# Mutating a nanobody against a Listeria FeS cluster biogenesis protein

The target was an FeS cluster biogenesis domain-containing protein from Listeria: MYIRFTESAKNRLQALRSNLAGQLHLYYDTEGCSCENSGIFTLRLVEAKTAEDNEIDSNIGPVLIKRWTEIFLEEALIIDYDDTAKTMILKSDGQYYNRNLLLVTDKDEVISCPIS

The starting nanobody, numbered sequentially along its chain, was: QVKLQQSGGGLVQPGGSLRLSCAASESLANINHAGWYRQAPGNQRELVATINRNGRIYYADSVKGRFTISRDNAKNTVYLQMNNLEPGDTAVYYCNLIPPSGSYGMIHYWGQGTQVTVSS

Backbone model:
Amino acid sequence: MYIRFTESAKNRLQALRSNLAGQLHLYYDTEGCSCENSGIFTLRLVEAKTAEDNEIDSNIGPVLIKRWTEIFLEEALIIDYDDTAKTMILKSDGQYYNRNLLLVTDKDEVISCPIS
Amino acid sequence: QVKLQQSGGGLVQPGGSLRLSCAASESLANINHAGWYRQAPGNQRELVATINRNGRIYYADSVKGRFTISRDNAKNTVYLQMNNLEPGDTAVYYCNLIPPSGSYGMIHYWGQGTQVTVSS
Repeated sequence: MYIRFTESAKNRLQALRSNLAGQLHLYYDTEGCSCENSGIFTLRLVEAKTAEDNEIDSNIGPVLIKRWTEIFLEEALIIDYDDTAKTMILKSDGQYYNRNLLLVTDKDEVISCPIS
Repeated sequence: QVKLQQSGGGLVQPGGSLRLSCAASESLANINHAGWYRQAPGNQRELVATINRNGRIYYADSVKGRFTISRDNAKNTVYLQMNNLEPGDTAVYYCNLIPPSGSYGMIHYWGQGTQVTVSS
């Protein structure tokens, strides 16, 4: 599994992150959604890899992921930035996973899914 | 709205075989992800097998070599062939579909569930 960050995504991520420490984690958030019916990928900053984590190679270094959530993702991923919408995007060549990919810097923040 | 209709299942002796079917209201060629999960009483729902739109397949370690996931795009149906069944395979089996994401998240659609009982 590999993530390519586009140049615009790298720039946006650097701006959002500023000087915050931590390792990127591609996180499947379910707490603000019905766990039976939905989840949403976000980016988070974590202090360390856990036993539940794998590493995804990327052009900006390793990105952490919980092993069980890999089943939802294709092998080749792109994180892009939509300058019109001012949002980061998680996608593959054939689909979009999240057109509003957030960097969540508060570890206690719950992300609400827009799915009713 | 994706609608899923499951069939198959039932009571079988250890070492026996069953084939589960899940018919989808949408074409599987456009689906991001199709899979089978199971839930035994008192347990959380667990992953059994998945197949993605590119044909990549994953199995839980507990079922590798015994279970086979497949799909028939002409029938809009995903299958789980279960061979060499063990009492530990006793559960309600759910099919799961995730359509292509439109905006923010991944919506899971679930079948109604099919009981599988492996009784010695």

Every structure here, and every gain or loss in binding, is a computational estimate rather than a measurement.

## P100→L + G102→D + M106→F

In the binder's CDR3, P100 grazed target Q95 and the G102 backbone hydrogen-bonded to target R99. M106 lay against target F41 and F72, pairing backbones with G39.

This variant was worth a look, because it improved predicted binding and became the reference. L100 settled against target Q95, and F106 added Y97 to methionine's contacts, while D102 barely reached the target. Fuller hydrophobic packing probably helped, though no mutation was tested alone.

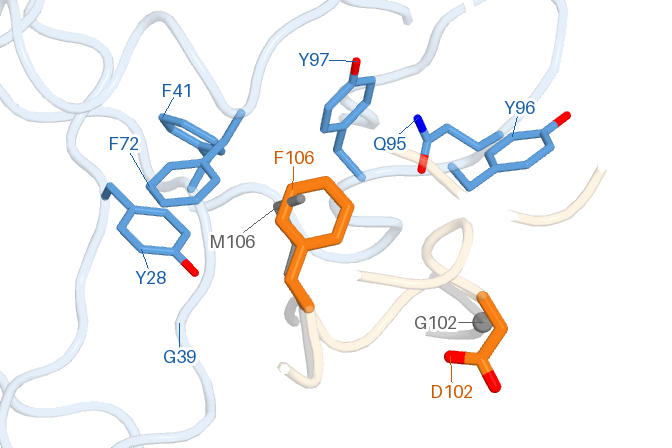
M106→F and G102→D near target F41, F72 and Y97, with old side chains gray, new ones orange and target residues blue. Only one of the repeated predictions is pictured each time, with dashes for its possible hydrogen bonds; the text follows the consensus of the predictions, so the two can differ.

## H33→P + I107→H

H33 in CDR1 rested on target F72, while I107 in CDR3 only brushed target N37 and S38.

Given these mutations, the model expected greatly diminished binding. No reliable pose emerged, but proline would remove both the imidazole and a backbone NH, possibly distorting CDR1.

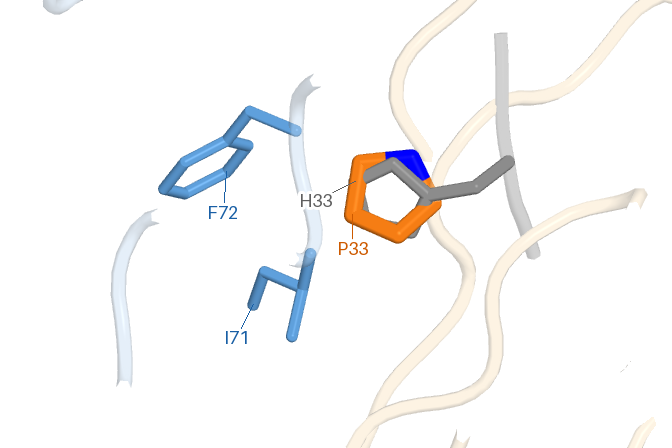
H33→P beside target I71 and F72.

## D102→F + S103→Y + I107→H

Binder D102 and I107 made only glancing contacts. S103 paired backbones with target Y96 and R99, its side chain also engaging R99.

This variant seemed, in the prediction, to bind far less strongly than the reference. Its placement was uncertain; adjacent aromatic rings may have crowded a closely fitted turn.

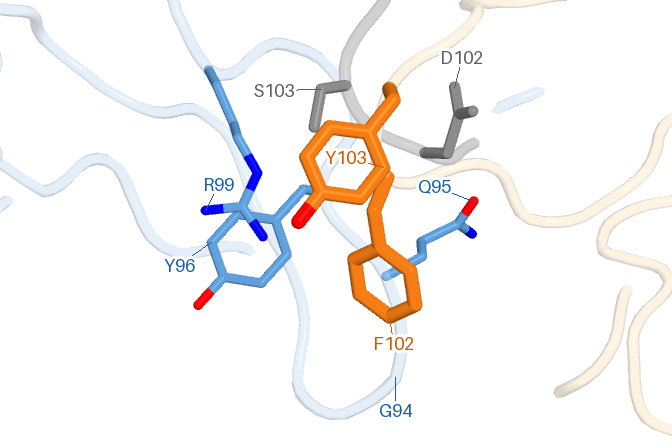
S103→Y and D102→F, laid onto the reference pose near target Y96 and R99.

## R53→Y + F106→N + H108→Y

R53 in CDR2 formed salt bridges with target E74 and D93. Binder F106 sat among target F41, F72 and Y97, and H108 hydrogen-bonded to target Y28 and N37.

With these mutations, the binder was predicted to bind much worse, and had no convincing pose. Losing a complementary charge and putting a polar amide among aromatic rings were both plausible costs.

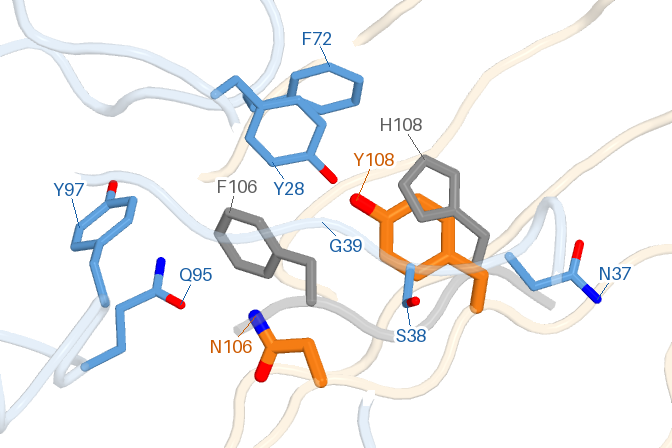
H108→Y and F106→N, overlaid on the reference pose near target Y28, N37, F72 and Y97.

## A29→F + S103→G

A29 in CDR1 had no lasting target contact, whereas S103 held target R99 through both side chain and backbone.

What the pair did to predicted binding was strengthen it, and both were carried forward. G103 kept the backbone bonds to target Y96 and R99, so the hydroxyl looked dispensable. Glycine may have eased the turn, though F29, still without a steady contact, could have helped indirectly.

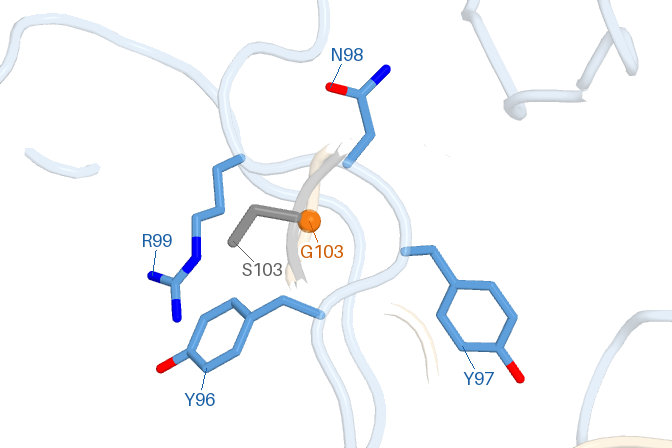
S103→G beside target Y96, Y97, N98 and R99.

## N52→W + D102→S + F106→I + I107→M

N52 in CDR2 hydrogen-bonded to the target's L73 backbone, and the D102 backbone to target R99. F106 touched target Y28, F41 and Y97, while binder I107 was peripheral.

The combination deserved a look, because it severely impaired modelled binding. W52 traded its hydrogen bond for packing against target I71, M107 reached target P114, and S102 and I106 kept their predecessors' partners. The lost bond may have mattered, but the contacts hardly explained so large a drop.

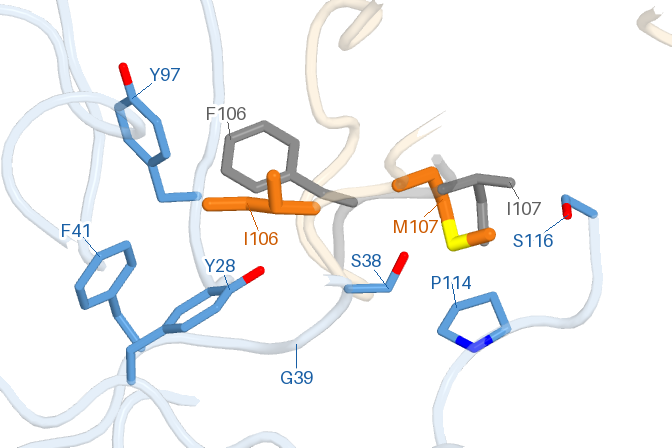
F106→I and I107→M near target Y28, F41, Y97 and P114.

## I98→A + P99→I + Y104→K + I107→H

Within CDR3, I98 leaned on target F72 and Y104 on target R99. Binder P99 and I107 made little or no contact.

Given all four mutations, the model expected improved binding, and this became the reference. The new residues scarcely touched the target, but binder L47 and Y58 now met target W68, and R56 met target I71. A reshaped CDR3 perhaps seated the framework and CDR2 better against that helix.

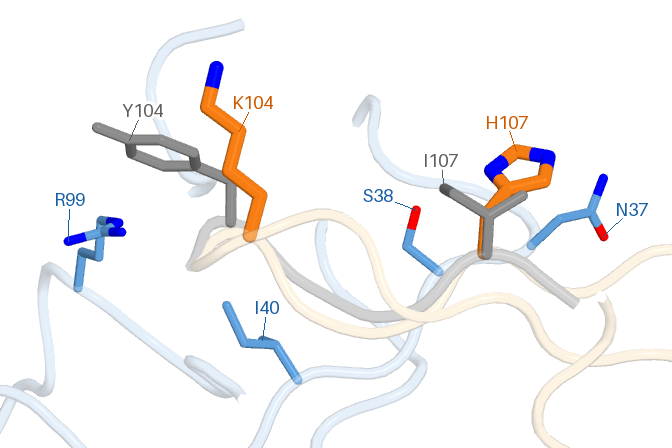
Y104→K and I107→H near target N37, S38, I40 and R99.

## I57→V + L100→I + D102→T

I57 in CDR2 skimmed target I71, L100 lay against target Q95 and Y97, and D102 by now formed a salt bridge with target R99.

The modelled variant appeared to bind far more weakly than the reference, with no dependable pose. Threonine could not keep the salt bridge, and the new β-branched residues may have strained CDR3.

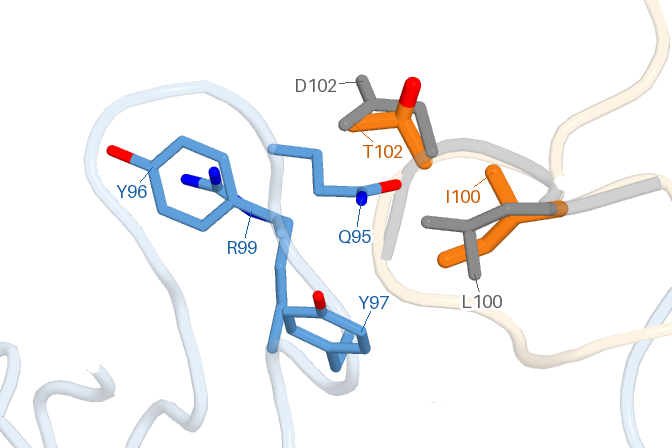
L100→I and D102→T near target Q95, Y97 and R99.

## R56→F + I57→V + G105→D

Binder R56 touched target I71, hydrogen-bonded to the L73 backbone and formed a salt bridge with E75. Its neighbour I57 was marginal, while G105 paired backbones with target Y97.

So mutated, the binder was expected to bind much worse, and could not be placed confidently. Phenylalanine lacks arginine's polar chemistry, and aspartate may have crowded the backbone pairing.

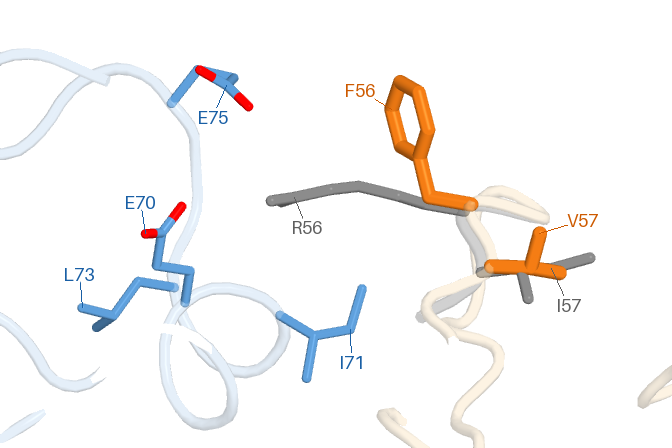
R56→F and I57→V, laid onto the reference pose near target I71, L73 and E75.

## Y58→D + L100→Y + G103→D

Y58 in CDR2 covered target W68 and I71. L100 rested on target Q95 and Y97, and G103 bonded to the backbone of target Y96 and R99.

The computed effect was to weaken binding sharply. Without a trustworthy pose, I could only infer that aspartate suited neither the hydrophobic helix face nor the close backbone approach.

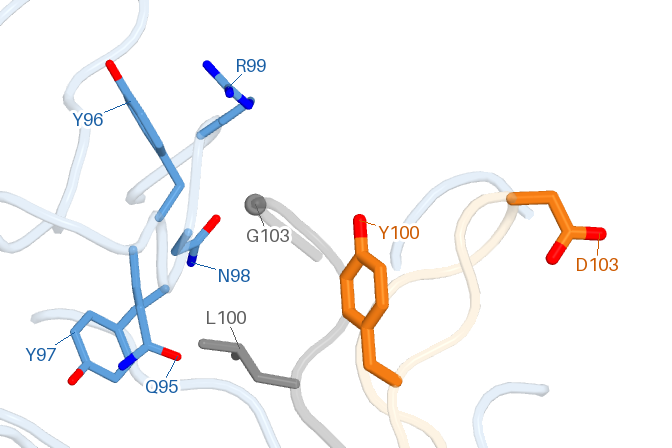
L100→Y and G103→D, superposed on the reference pose along target Q95 to R99.

## L100→D + S101→F

Binder L100 packed against target Q95 and Y97, while S101 only grazed target Y96.

This pair merited attention, because it badly impaired predicted binding. No pose was convincing. Burying a carboxylate where leucine had met an aromatic ring was a likely penalty, although the added phenylalanine could also have interfered.

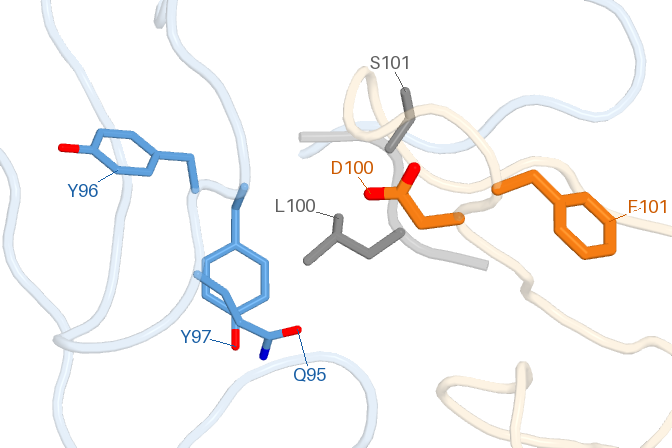
L100→D and S101→F, laid onto the reference pose near target Q95, Y96 and Y97.

## R56→Y + Y58→I

Binder R56 engaged target I71, L73 and E75, and Y58 lay on target W68 and I71.

Given this pair, the model expected much diminished binding. Y56 made no steady contact, I58 barely reached target I71, and binder L47 lost target W68. CDR2 had apparently let go of the helix.

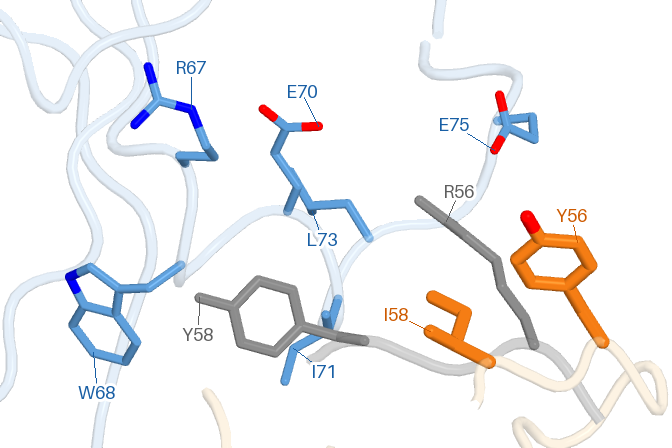
R56→Y and Y58→I near target W68, I71, L73 and E75.

## Y58→S + D102→N

Binder Y58 sat against target W68 and I71, while D102 paired its charge with target R99.

This variant seemed to bind far less strongly than the reference in the model. N102 kept only a hydrogen bond to target R99, S58 lost contact, and binder L47 and R56 shed interactions too. Serine was probably too small to cover the helix, with the lost charge a possible further cost.

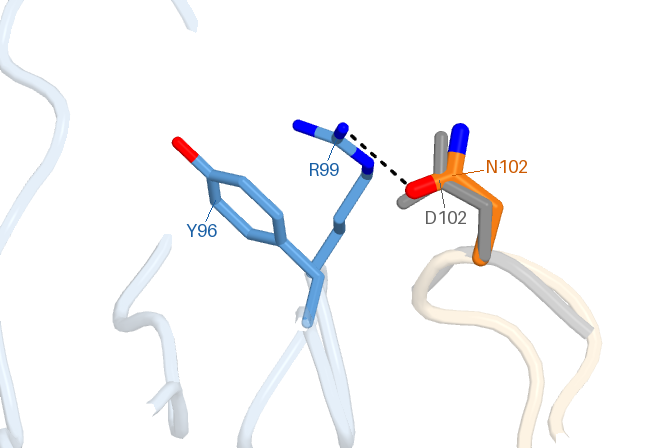
D102→N beside target Y96 and R99.

## H33→N + D102→E + G103→V + F106→L

Binder H33 contacted target I71 and F72, D102 and G103 held target R99, and F106 nestled among target Y28, F72 and Y97.

With these changes, the binder was predicted to bind much worse. The pose shifted, E102 and V103 disengaged, L106 lost target Y97, and N33 kept most of histidine's contacts. Valine perhaps disrupted the turn, and conserving the charge at 102 did not preserve the salt bridge.

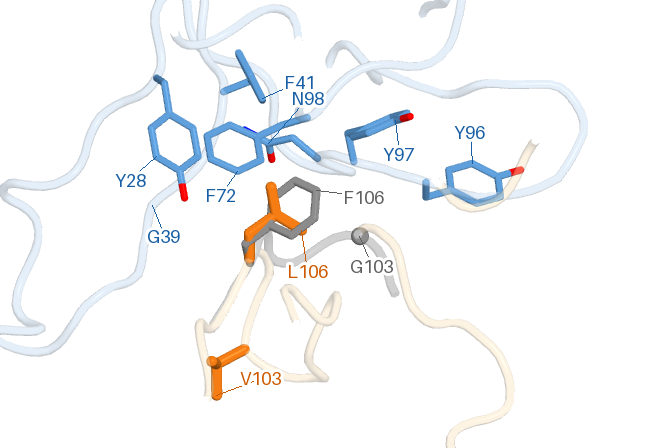
F106→L and G103→V near target Y28, F72, Y96 and Y97.

## G105→F + H107→T

Binder G105 paired backbones with target Y97, and H107 lightly touched target N37 and S38.

What these mutations did to modelled binding was weaken it greatly. T107 stayed peripheral, while F105 gained target I40, C113 and P114 but lost the Y97 bond. The extra packing apparently could not repay the displaced backbone.

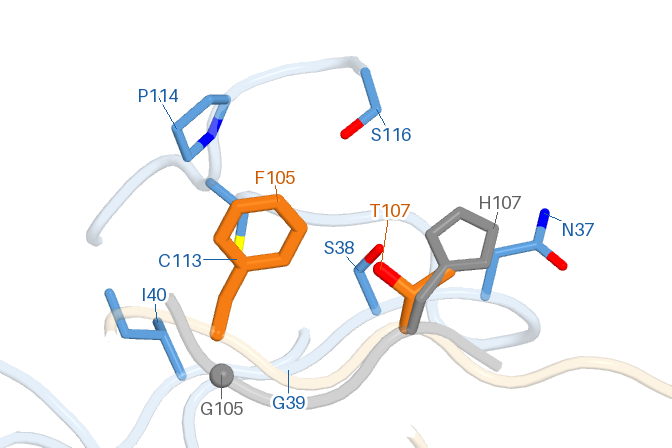
G105→F and H107→T near target N37, I40, C113 and P114.

## T50→I + R56→Y + K104→H

Binder T50 and R56 both touched target I71, the arginine also bonding to target L73 and E75. K104 in CDR3 made little contact.

This variant was worth examining, because it impaired predicted binding, though not drastically. I50 added target F72, H104 stayed marginal, and Y56 kept only target I71. Losing arginine's polar bonds probably hurt; retaining binder Y58 may explain why it fared better than R56→Y + Y58→I.

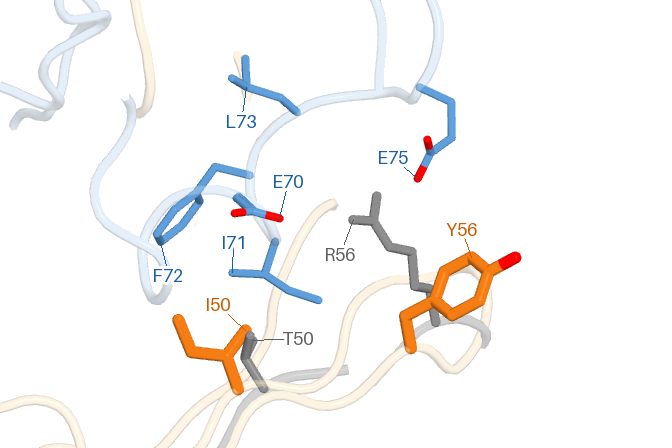
R56→Y and T50→I near target I71, F72, L73 and E75.

## L100→F + D102→G + G103→S + H107→I

Binder L100, D102 and G103 gripped the target loop from Q95 to R99, with H107 on the fringe.

Given these mutations, the model expected far weaker binding and found no reliable pose. Losing the carboxylate was a plausible cause. Serine at 103 and isoleucine at 107 had been accommodated earlier, making them weaker suspects.

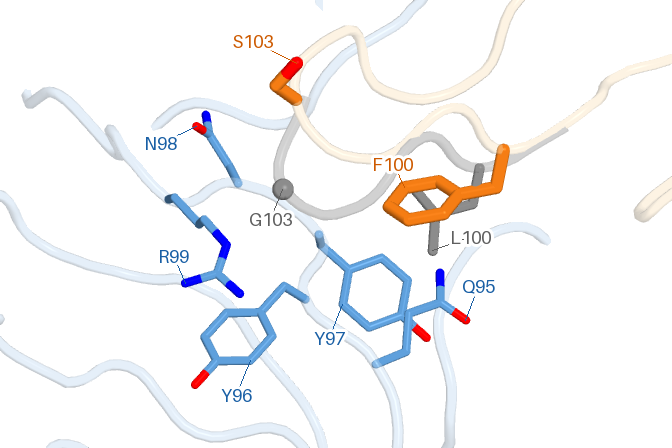
L100→F and G103→S along target Q95 to R99.

## R56→I + D102→N + G105→L + F106→Y

Binder R56 and D102 formed salt bridges with target E75 and R99. G105 and F106 paired backbones with target Y97 and G39.

The variant appeared, computationally, to bind far less strongly than the reference. Its pose was unresolved, but removing both charges while enlarging a glycine probably undermined CDR2 and CDR3 together.

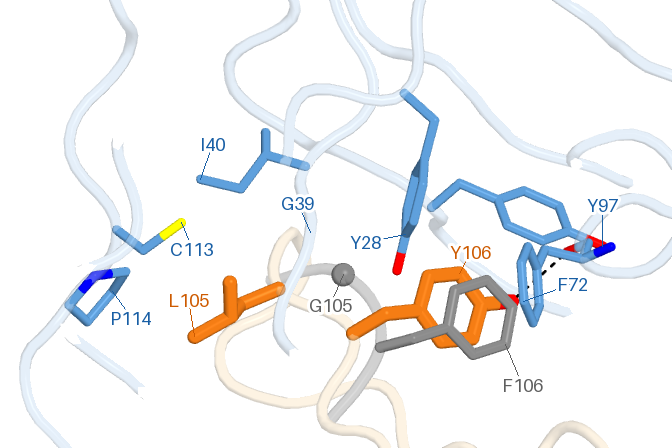
F106→Y and G105→L near target Y28, G39, F72 and Y97.

## H33→G + Y58→V + L100→S + G103→W

Binder H33 and Y58 packed around target I71, while L100 and G103 followed the target's Q95 to R99 loop.

Carrying these mutations, the binder was expected to bind much worse, and had no credible pose. The smaller residues likely gave up packing, while tryptophan may not have fitted the turn.

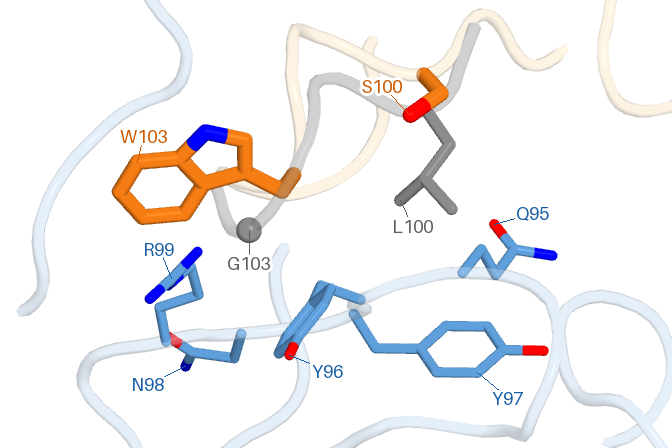
G103→W and L100→S along target Q95 to R99.

## The design and its interface

The best design combined P100→L + G102→D + M106→F, A29→F + S103→G, and I98→A + P99→I + Y104→K + I107→H. It had a confidently modelled interface and was predicted to bind far better than the starting nanobody.

Its sequence was: QVKLQQSGGGLVQPGGSLRLSCAASESLFNINHAGWYRQAPGNQRELVATINRNGRIYYADSVKGRFTISRDNAKNTVYLQMNNLEPGDTAVYYCNLAILSDGKGFHHYWGQGTQVTVSS

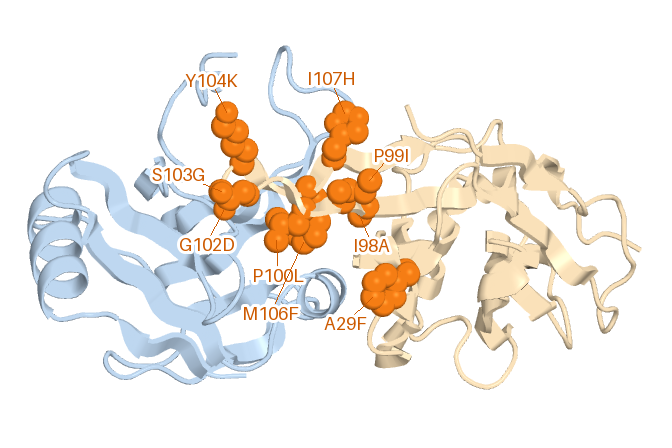
The final complex, with the target pale blue, the binder pale orange and side chains that differ from the start as orange spheres.

Against the target helix bearing W68, I71 and F72, the predictions favored binder H33 and an aromatic Y58, supported by L47 and T50. They also favored arginine at binder position 56, reaching target E75 and the L73 backbone.

In CDR3, they favored leucine at 100 against target Q95 and Y97, aspartate at 102 opposite target R99, and glycines at 103 and 105 for close backbone pairing. Phenylalanine at 106 suited the target's aromatic Y28, F72 and Y97, with binder H108 hydrogen-bonding alongside.

Because mutations always came in groups, these preferences remained inferences. The predictions argued against adding bulk at those glycines, neutralizing either salt bridge, or placing small or charged residues at binder positions 58 and 100.